# Design review: a minibinder for a maltose/galactoside acetyltransferase domain-containing protein

The site on this gammaproteobacterial target is largely helical, with aromatic and aliphatic side chains bordered by lysines and arginines. A binder has to cover a greasy, uneven surface while accommodating the positive charges around it.

Target sequence: MLALKKFVCLFYYIAYRNILKKTNKPKINGRVRLIGSIEFGNNNHLNGAELQGQGGIVIGDNFHSAKGLVILTQNHNWKGSALPYDNTVIKKKVVIGDNVWVGMNVIILPGVKIGEGCIIQAGSVVSKDIPDLAIAGGNPANVIKLRDHNHYYGLKKSEKFH

Starting 63-residue minibinder: SLEGDLSPSLRPFYRATRAIVMEGDRTGDKKKARRRLLKIAQKLKDDPEVYKLFKEHVEEQYP

Predicted starting complex, target first:
């Protein structure tokens, strides 16, 4: 099945070639839907994701998603001239640092910055920035604890990436 | 599934590719898989970008 997995990845590249030819190509092991401007660093793994990058999505190196990830980068304007919103949209870029792991069914809202080394627990809705090395979860997601600083940077300096 | 995310014109092509690759993995006959994949690649010549991507991938996977 190694050959089959690589052909599955190829067909996702074919389907989304207008987006992916402009960036590094992730390894795709589940269903994806890609829209708008998305930039990937190296060694990224998408095991199921909907990335709505109309406001821009930037993802660093060694990112791992579980299935059910949703990233949004725009909202209707509810502070405008009509209810429940007007005909304008507000776009805000999402930035994800290096070495981040997101659990199953995580939703990341427009304008969020997730620092390097973060773990986002399954089922979380991330509505605000998450600092470097944080383990965060919930709806809204909050920092639960931090990774051990020396352990993380030791592995990073030794380039111990999965 | 990936098939549901592809355009209707690519779905039969994906199914054929999947079948050839699975048979090649099962039998170990990489030369046959390469030959069959390059043969169906001819159906992509009307889309040169897709043809190039597919052909180069086949040649990389089955040198």
């Amino acid at each position: 099945m190694l050959a089959l997995k690589k052909f599955v990845c190829l067909f996702y590249y074919i389907a989304y070639r207008n987006i992916l030819k402009k960036t590094n190509k992730p390894k795709i092991n589940g269903r994806v839907r890609l829209i708008g401007s998305i930039e990937f660093g190296n060694n990224n793994h998408l095991n199921g994701a909907e990335l709505q990058g109309q406001g821009g999505i930037v993802i660093g190196d060694n990112f791992h998603s579980a299935k059910g990830l949703v990233i949004l980068t725009q909202n209707h304007n509810w502070k405008g001239s009509a209810l429940p919103y007007d005909n304008t949209v507000i776009k805000k870029k999402v930035v994800i640092g290096d070495n981040v792991w997101v659990g199953m069914n995580v939703i990341i809202l427009p304008g969020v910055k997730i620092g390097e080394g973060c773990i986002i627990q399954a089922g979380s809705v991330v509505s605000k920035d998450i600092p470097d090395l944080a383990i965060a979860g919930g709806n809204p997601a909050n920092v639960i604890k931090l990774r051990d600083h020396n352990h993380y940077y030791g592995l990073k300096k030794s380039e111990k990436f999965h | 599934s990936l098939e549901g995310d592809l355009s209707p014109s690519l779905r039969p092509f994906y199914r054929a590719t999947r079948a050839i690759v699975m048979e090649g993995d099962r039998t170990g006959d990489k030369k046959k898989a390469r030959r069959r994949l390059l043969k169906i690649a001819q159906k992509l010549k009307d889309d040169p970008e897709v043809y190039k991507l597919f052909k180069e991938h086949v040649e990389e996977q089955y040198p």

All structures and outcomes here come from computation, not from measurement. Each variant is built on the incumbent, the best design so far, and compared with it. Substitutions always refer to the binder.

## Helix 3 and the target helix

V50K and Q61R replace a valine touching target Ile14 and Arg17 and a glutamine touching target Lys6 and Phe7. The predicted result is a large setback, and both are dropped. Lys50 keeps the valine's partners, while Arg61 meets target Ala3 and Phe7. Adding positive charge near basic target residues is a plausible cause, though neither substitution is isolated.

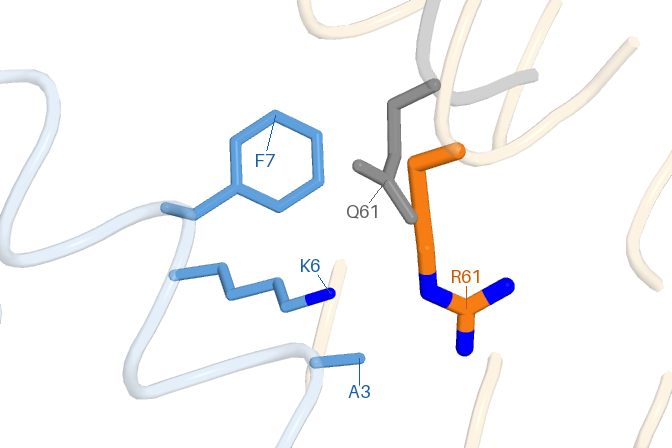
Q61R, with the old side chain in gray, the new one in orange, and target Ala3, Lys6 and Phe7 in blue. Throughout, dashed lines are the polar contacts of just the one model drawn; the text counts only contacts that most of the models share.

E49D shortens a glutamate salt-bridged to target Arg17 and Lys21, and H57F replaces a histidine lying against target Lys6, Phe7 and Leu10. Predicted binding is enhanced, and this variant becomes the incumbent. Asp49 retains only the bridge to target Lys21, while Phe57 keeps the histidine's neighbors. A nonpolar ring may suit that greasy patch better, but either substitution could contribute.

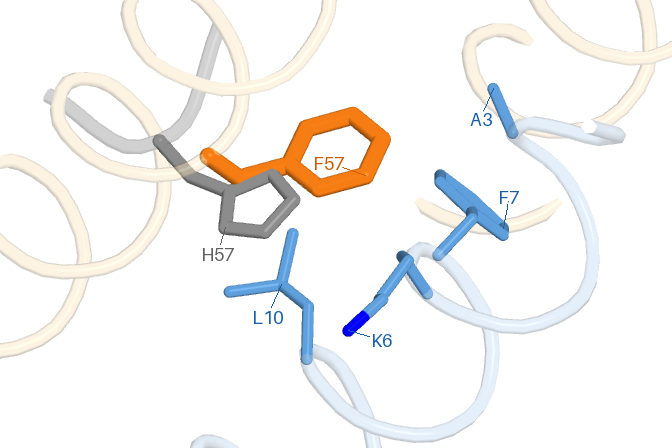
H57F beside target Ala3, Lys6, Phe7 and Leu10.

## The N-terminal loop, helix 1 and their neighbors

L2I alters a leucine touching target Phe11 and Tyr12. D25I removes an aspartate that contacts target Leu2 and Ala3 and hydrogen-bonds to the target backbone at Ala3 and Leu4. Modelling suggests essentially unchanged binding, so the incumbent stays. Ile2 adds target Val8, while Ile25 only grazes target Leu4. Gains elsewhere, including a salt bridge from binder Asp5 to target Arg31, may offset the lost hydrogen bonds.

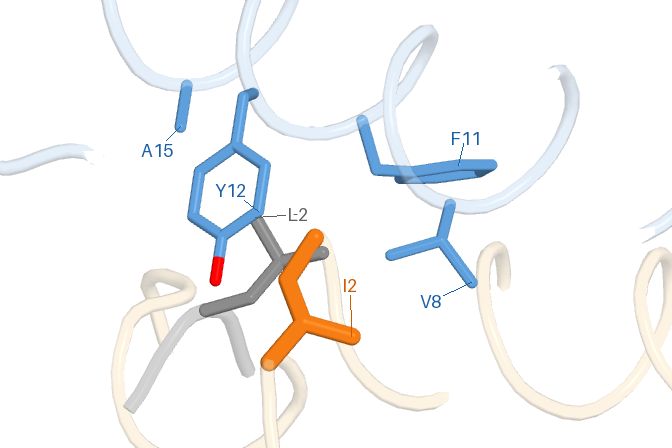
L2I beside target Val8, Phe11, Tyr12 and Ala15.

Y14S removes a ring touching target Phe7 and Phe11, and F57M removes the ring against target Lys6, Phe7 and Leu10. The pair yields a binder expected to grip less firmly than the incumbent, and is set aside. Ser14 reaches only target Phe11, while Met57 keeps the same partners. Reduced aromatic packing around target Phe7 is a likely cost.

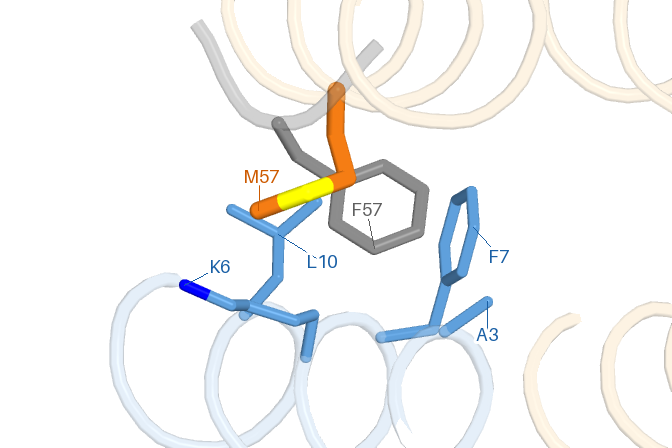
F57M beside target Ala3, Lys6, Phe7 and Leu10.

Y14W enlarges that same tyrosine, and V21I enlarges a valine set against target Ala3, Leu4 and Phe7. The computed verdict is a setback, and neither is kept. Both new residues retain their partners, but binder Phe13 loses target Phe11 and binder Met22 loses target Leu4. The extra bulk may push neighboring parts of helix 1 away.

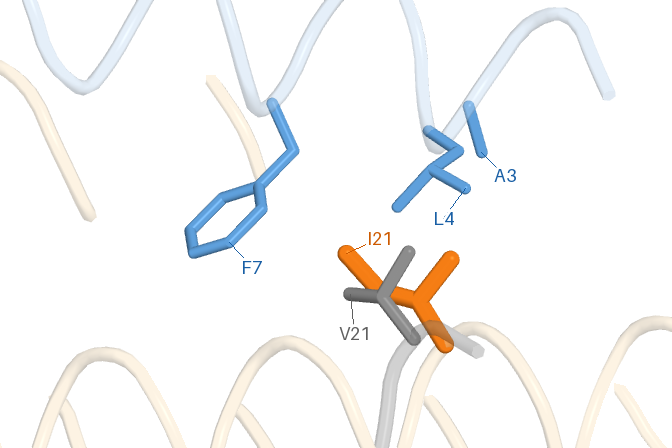
V21I beside target Ala3, Leu4 and Phe7.

D25E lengthens the aspartate that hydrogen-bonds to the target backbone at Ala3 and Leu4. Predicted binding is preserved, and the incumbent stands. Glu25 bonds to the backbone of target Met1 instead and touches target Met1 and Ala3, apparently an even trade.

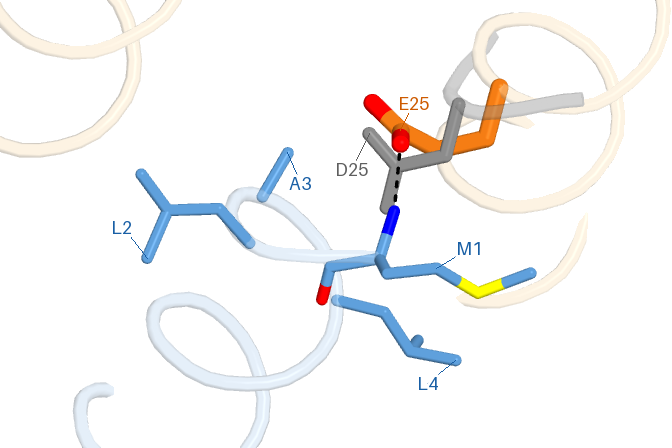
D25E beside target Met1, Leu2, Ala3 and Leu4.

## Helices 1 and 3 along the target's nonpolar face

T17V replaces a threonine touching target Phe7, while F57M again replaces the ring beside target Lys6, Phe7 and Leu10. The calculation suggests poorer binding, and the pair is dropped. Val17 adds target Phe11 and Met57 keeps its neighbors, but binder Tyr14 and Arg18 lose target Phe7. Suspicion falls on Met57, shared with an earlier setback, although it is not tested alone.

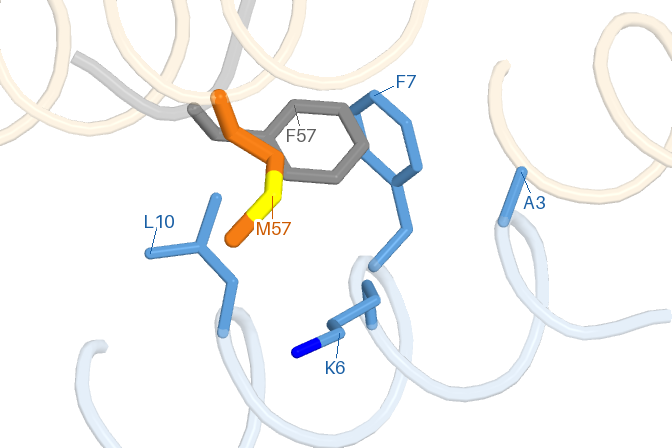
F57M with target Ala3, Lys6, Phe7 and Leu10.

R18M replaces an arginine resting on target Phe7, and D49E lengthens the aspartate paired with target Lys21. The resulting binder is predicted to hold about as firmly as the incumbent, which remains. Met18 touches target Leu4 and Phe7, and Glu49 bridges to target Arg17. Methionine probably substitutes for arginine's nonpolar stem, while the acid simply changes partners.

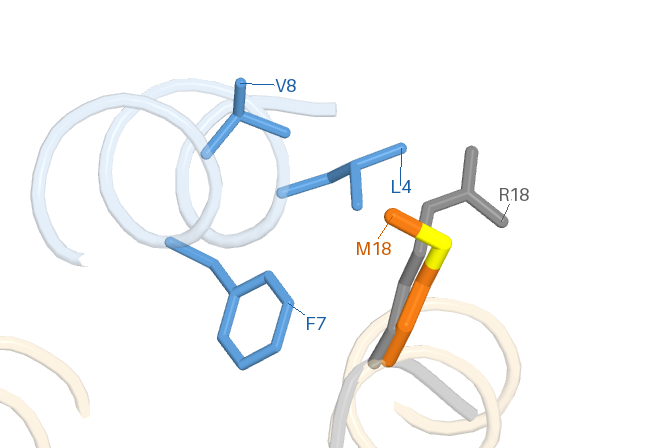
R18M beside target Leu4, Phe7 and Val8.

M22Q puts an amide in place of a methionine touching target Leu4. The change is computed to be neutral and is not adopted. Gln22 maintains the contact, suggesting that this position does not need a fully nonpolar side chain.

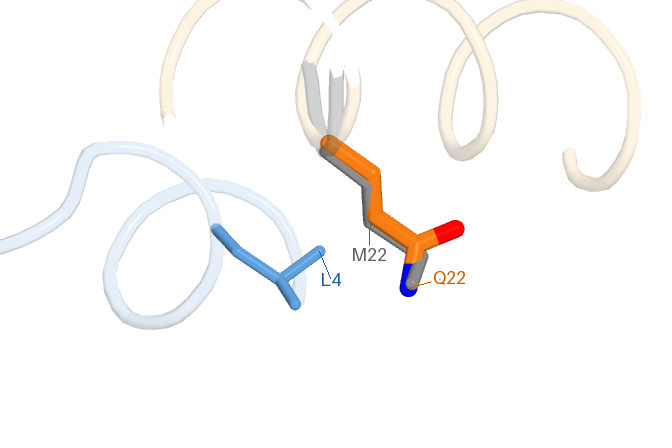
M22Q beside target Leu4.

V50F enlarges the valine against target Ile14 and Arg17. Modelled binding is diminished, so valine stays. Phe50 touches target Phe11 and Ile14 but leaves target Arg17. Taken with the lysine variant, this suggests a space best filled by a compact side chain.

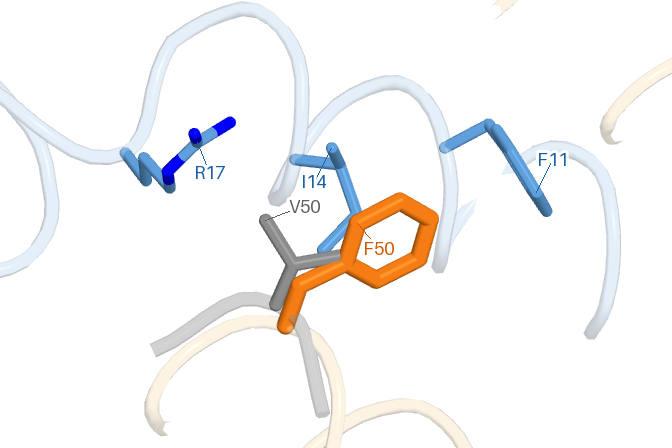
V50F beside target Phe11, Ile14 and Arg17.

R18M and F57I replace the arginine on target Phe7 and the ring against target Lys6, Phe7 and Leu10. The prediction points to poorer binding, and neither is retained. Met18 adds target Leu4 and Ile57 keeps the ring's partners, but binder Tyr14 loses target Phe7. Since R18M is tolerated in another pairing, the likelier problem is that branched isoleucine cannot reproduce a flat ring's fit.

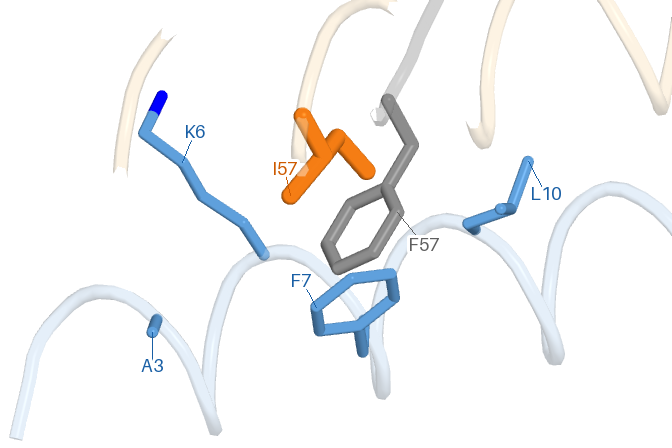
F57I beside target Ala3, Lys6, Phe7 and Leu10.

## Around the target's aromatic residues

D5L replaces a loop aspartate that touches and hydrogen-bonds to target Tyr16. It yields a binder expected to grip more firmly, which becomes the incumbent. Leu5 gives up the hydrogen bond and lies against target Tyr12 and Tyr16. Covering these rings may help, as may simply removing aspartate's short, charged side chain.

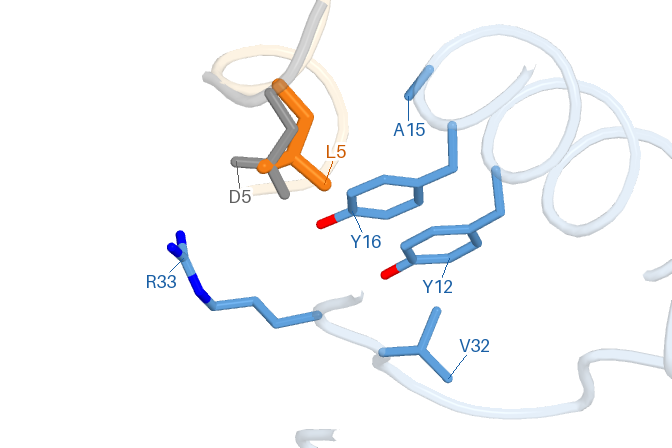
D5L beside target Tyr12, Ala15, Tyr16, Val32 and Arg33.

F54G deletes a ring contacting target Leu10 and Phe11. The predicted effect is neutral, and Phe54 stays. Gly54 scarcely reaches target Leu10, while target Phe11 gains binder Thr17 and loses binder Phe13. The contacts do not explain why so large a deletion is tolerated.

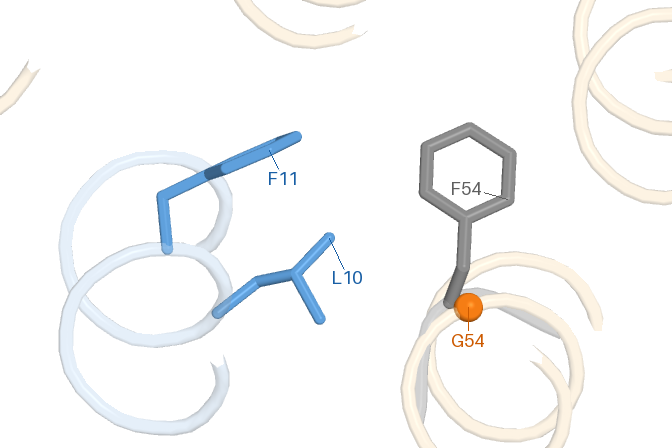
F54G beside target Leu10 and Phe11.

L5E replaces the leucine on target Tyr12 and Tyr16, and T17V replaces the threonine on target Phe7. Computed binding is preserved, leaving the incumbent in place. Glu5 hydrogen-bonds to target Tyr16, and Val17 adds target Phe11. Either the longer acid serves about as well as leucine, or valine compensates for a loss.

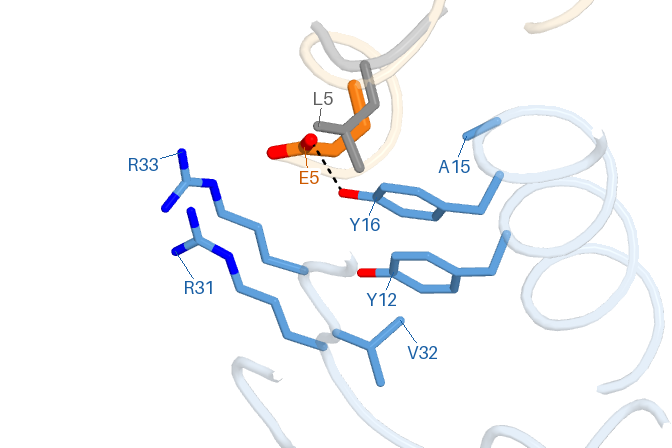
L5E beside target Tyr12, Ala15, Tyr16, Arg31, Val32 and Arg33.

## From the target's N terminus to its basic patch

F13H changes a ring touching target Phe11, and D25E extends the aspartate bonded to the target backbone at Ala3 and Leu4. Modelling suggests better binding, and both enter the incumbent. His13 has little contact with target Phe11, and Glu25 rests against target Met1 and Ala3. Elsewhere, binder Thr17 gains target Phe11 and binder Glu60 forms a salt bridge with target Lys6. D25E alone is neutral in an earlier incumbent, so His13 or the combination may act by subtly reseating the binder.

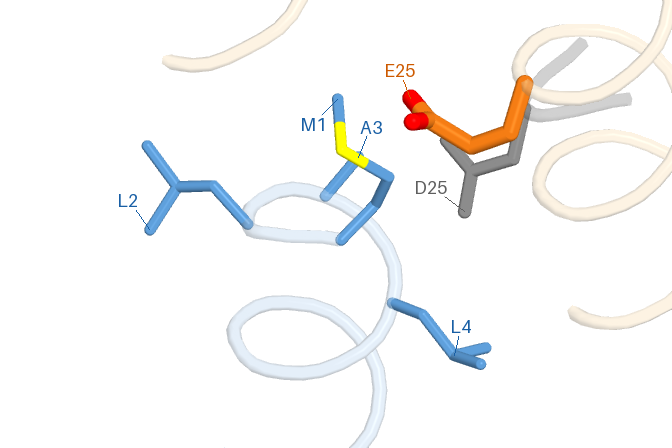
D25E with target Met1, Leu2, Ala3 and Leu4.

E25W replaces the glutamate on target Met1 and Ala3, while F57G removes the ring on target Lys6, Phe7 and Leu10. This binder is predicted to hold less firmly and is set aside. Trp25 touches only target Met1, Gly57 makes little contact, and binder Tyr14 and Arg18 lose target Phe7. The missing ring is a plausible cause, though tryptophan may contribute.

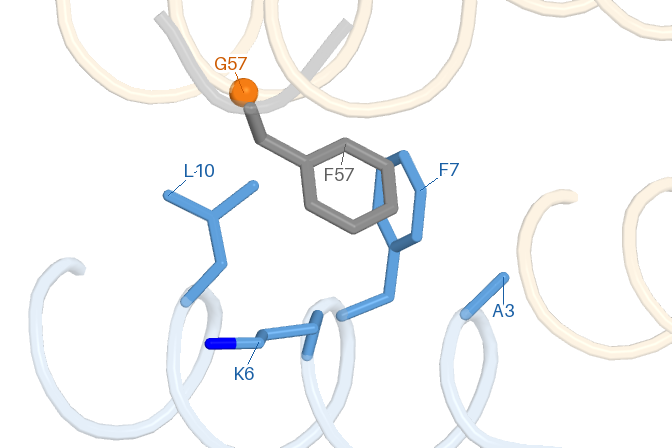
F57G beside target Ala3, Lys6, Phe7 and Leu10.

L10Y replaces a leucine that just brushes target Ile14 and Arg17, and D49Y replaces the aspartate bridged to target Lys21. The modelled result is a neutral change, and neither is adopted. Tyr10 contacts target Ile14, while Tyr49 lies along target Arg17 and Lys21. New packing may balance the lost salt bridge.

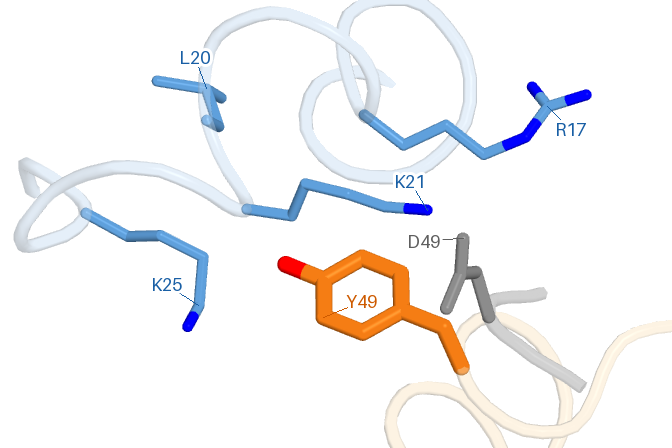
D49Y beside target Arg17, Leu20, Lys21 and Lys25.

## The interface as a whole

The best design in the series carries D5L, F13H, D25E, E49D and H57F. It ranks far above the start in predicted binding, and its interface is modelled with confidence.

Final sequence: SLEGLLSPSLRPHYRATRAIVMEGERTGDKKKARRRLLKIAQKLKDDPDVYKLFKEFVEEQYP

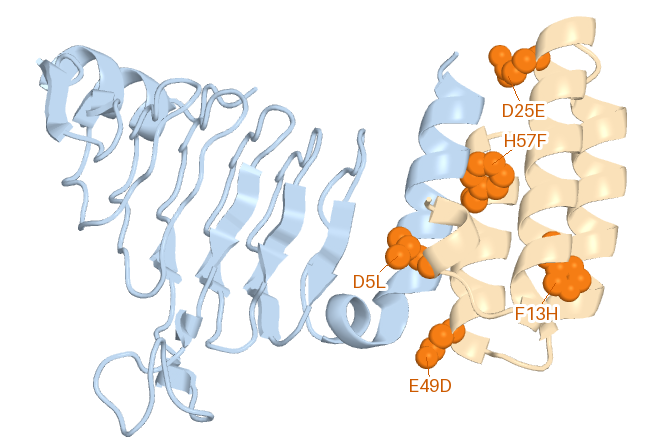
The final complex, with the target in pale blue, the binder in pale orange, and side chains that differ from the start as orange spheres.

The predictions favor a binder that surrounds target Phe7, Leu10 and Phe11 with closely fitted, mostly nonpolar side chains. Binder Phe57 has the most consistent support, since every variant replacing it fares worse, although each carries a second substitution. Binder Tyr14, Thr17 and Val21 complete this core, compact Val50 suits target Ile14, and Leu5 is preferred to aspartate beside target Tyr12 and Tyr16.

At the rim, binder Asp47, Asp49 and Glu60 pair with target Arg17, Lys21 and Lys6, respectively. Binder positions 18, 22, 25, 49 and 54 appear to allow some variety. The predictions argue against a bulky residue at binder position 50, enlarging 14 and 21 together, and giving up the ring at 57. They argue most strongly against placing positive charges at 50 and 61 together, beside the target's own basic residues.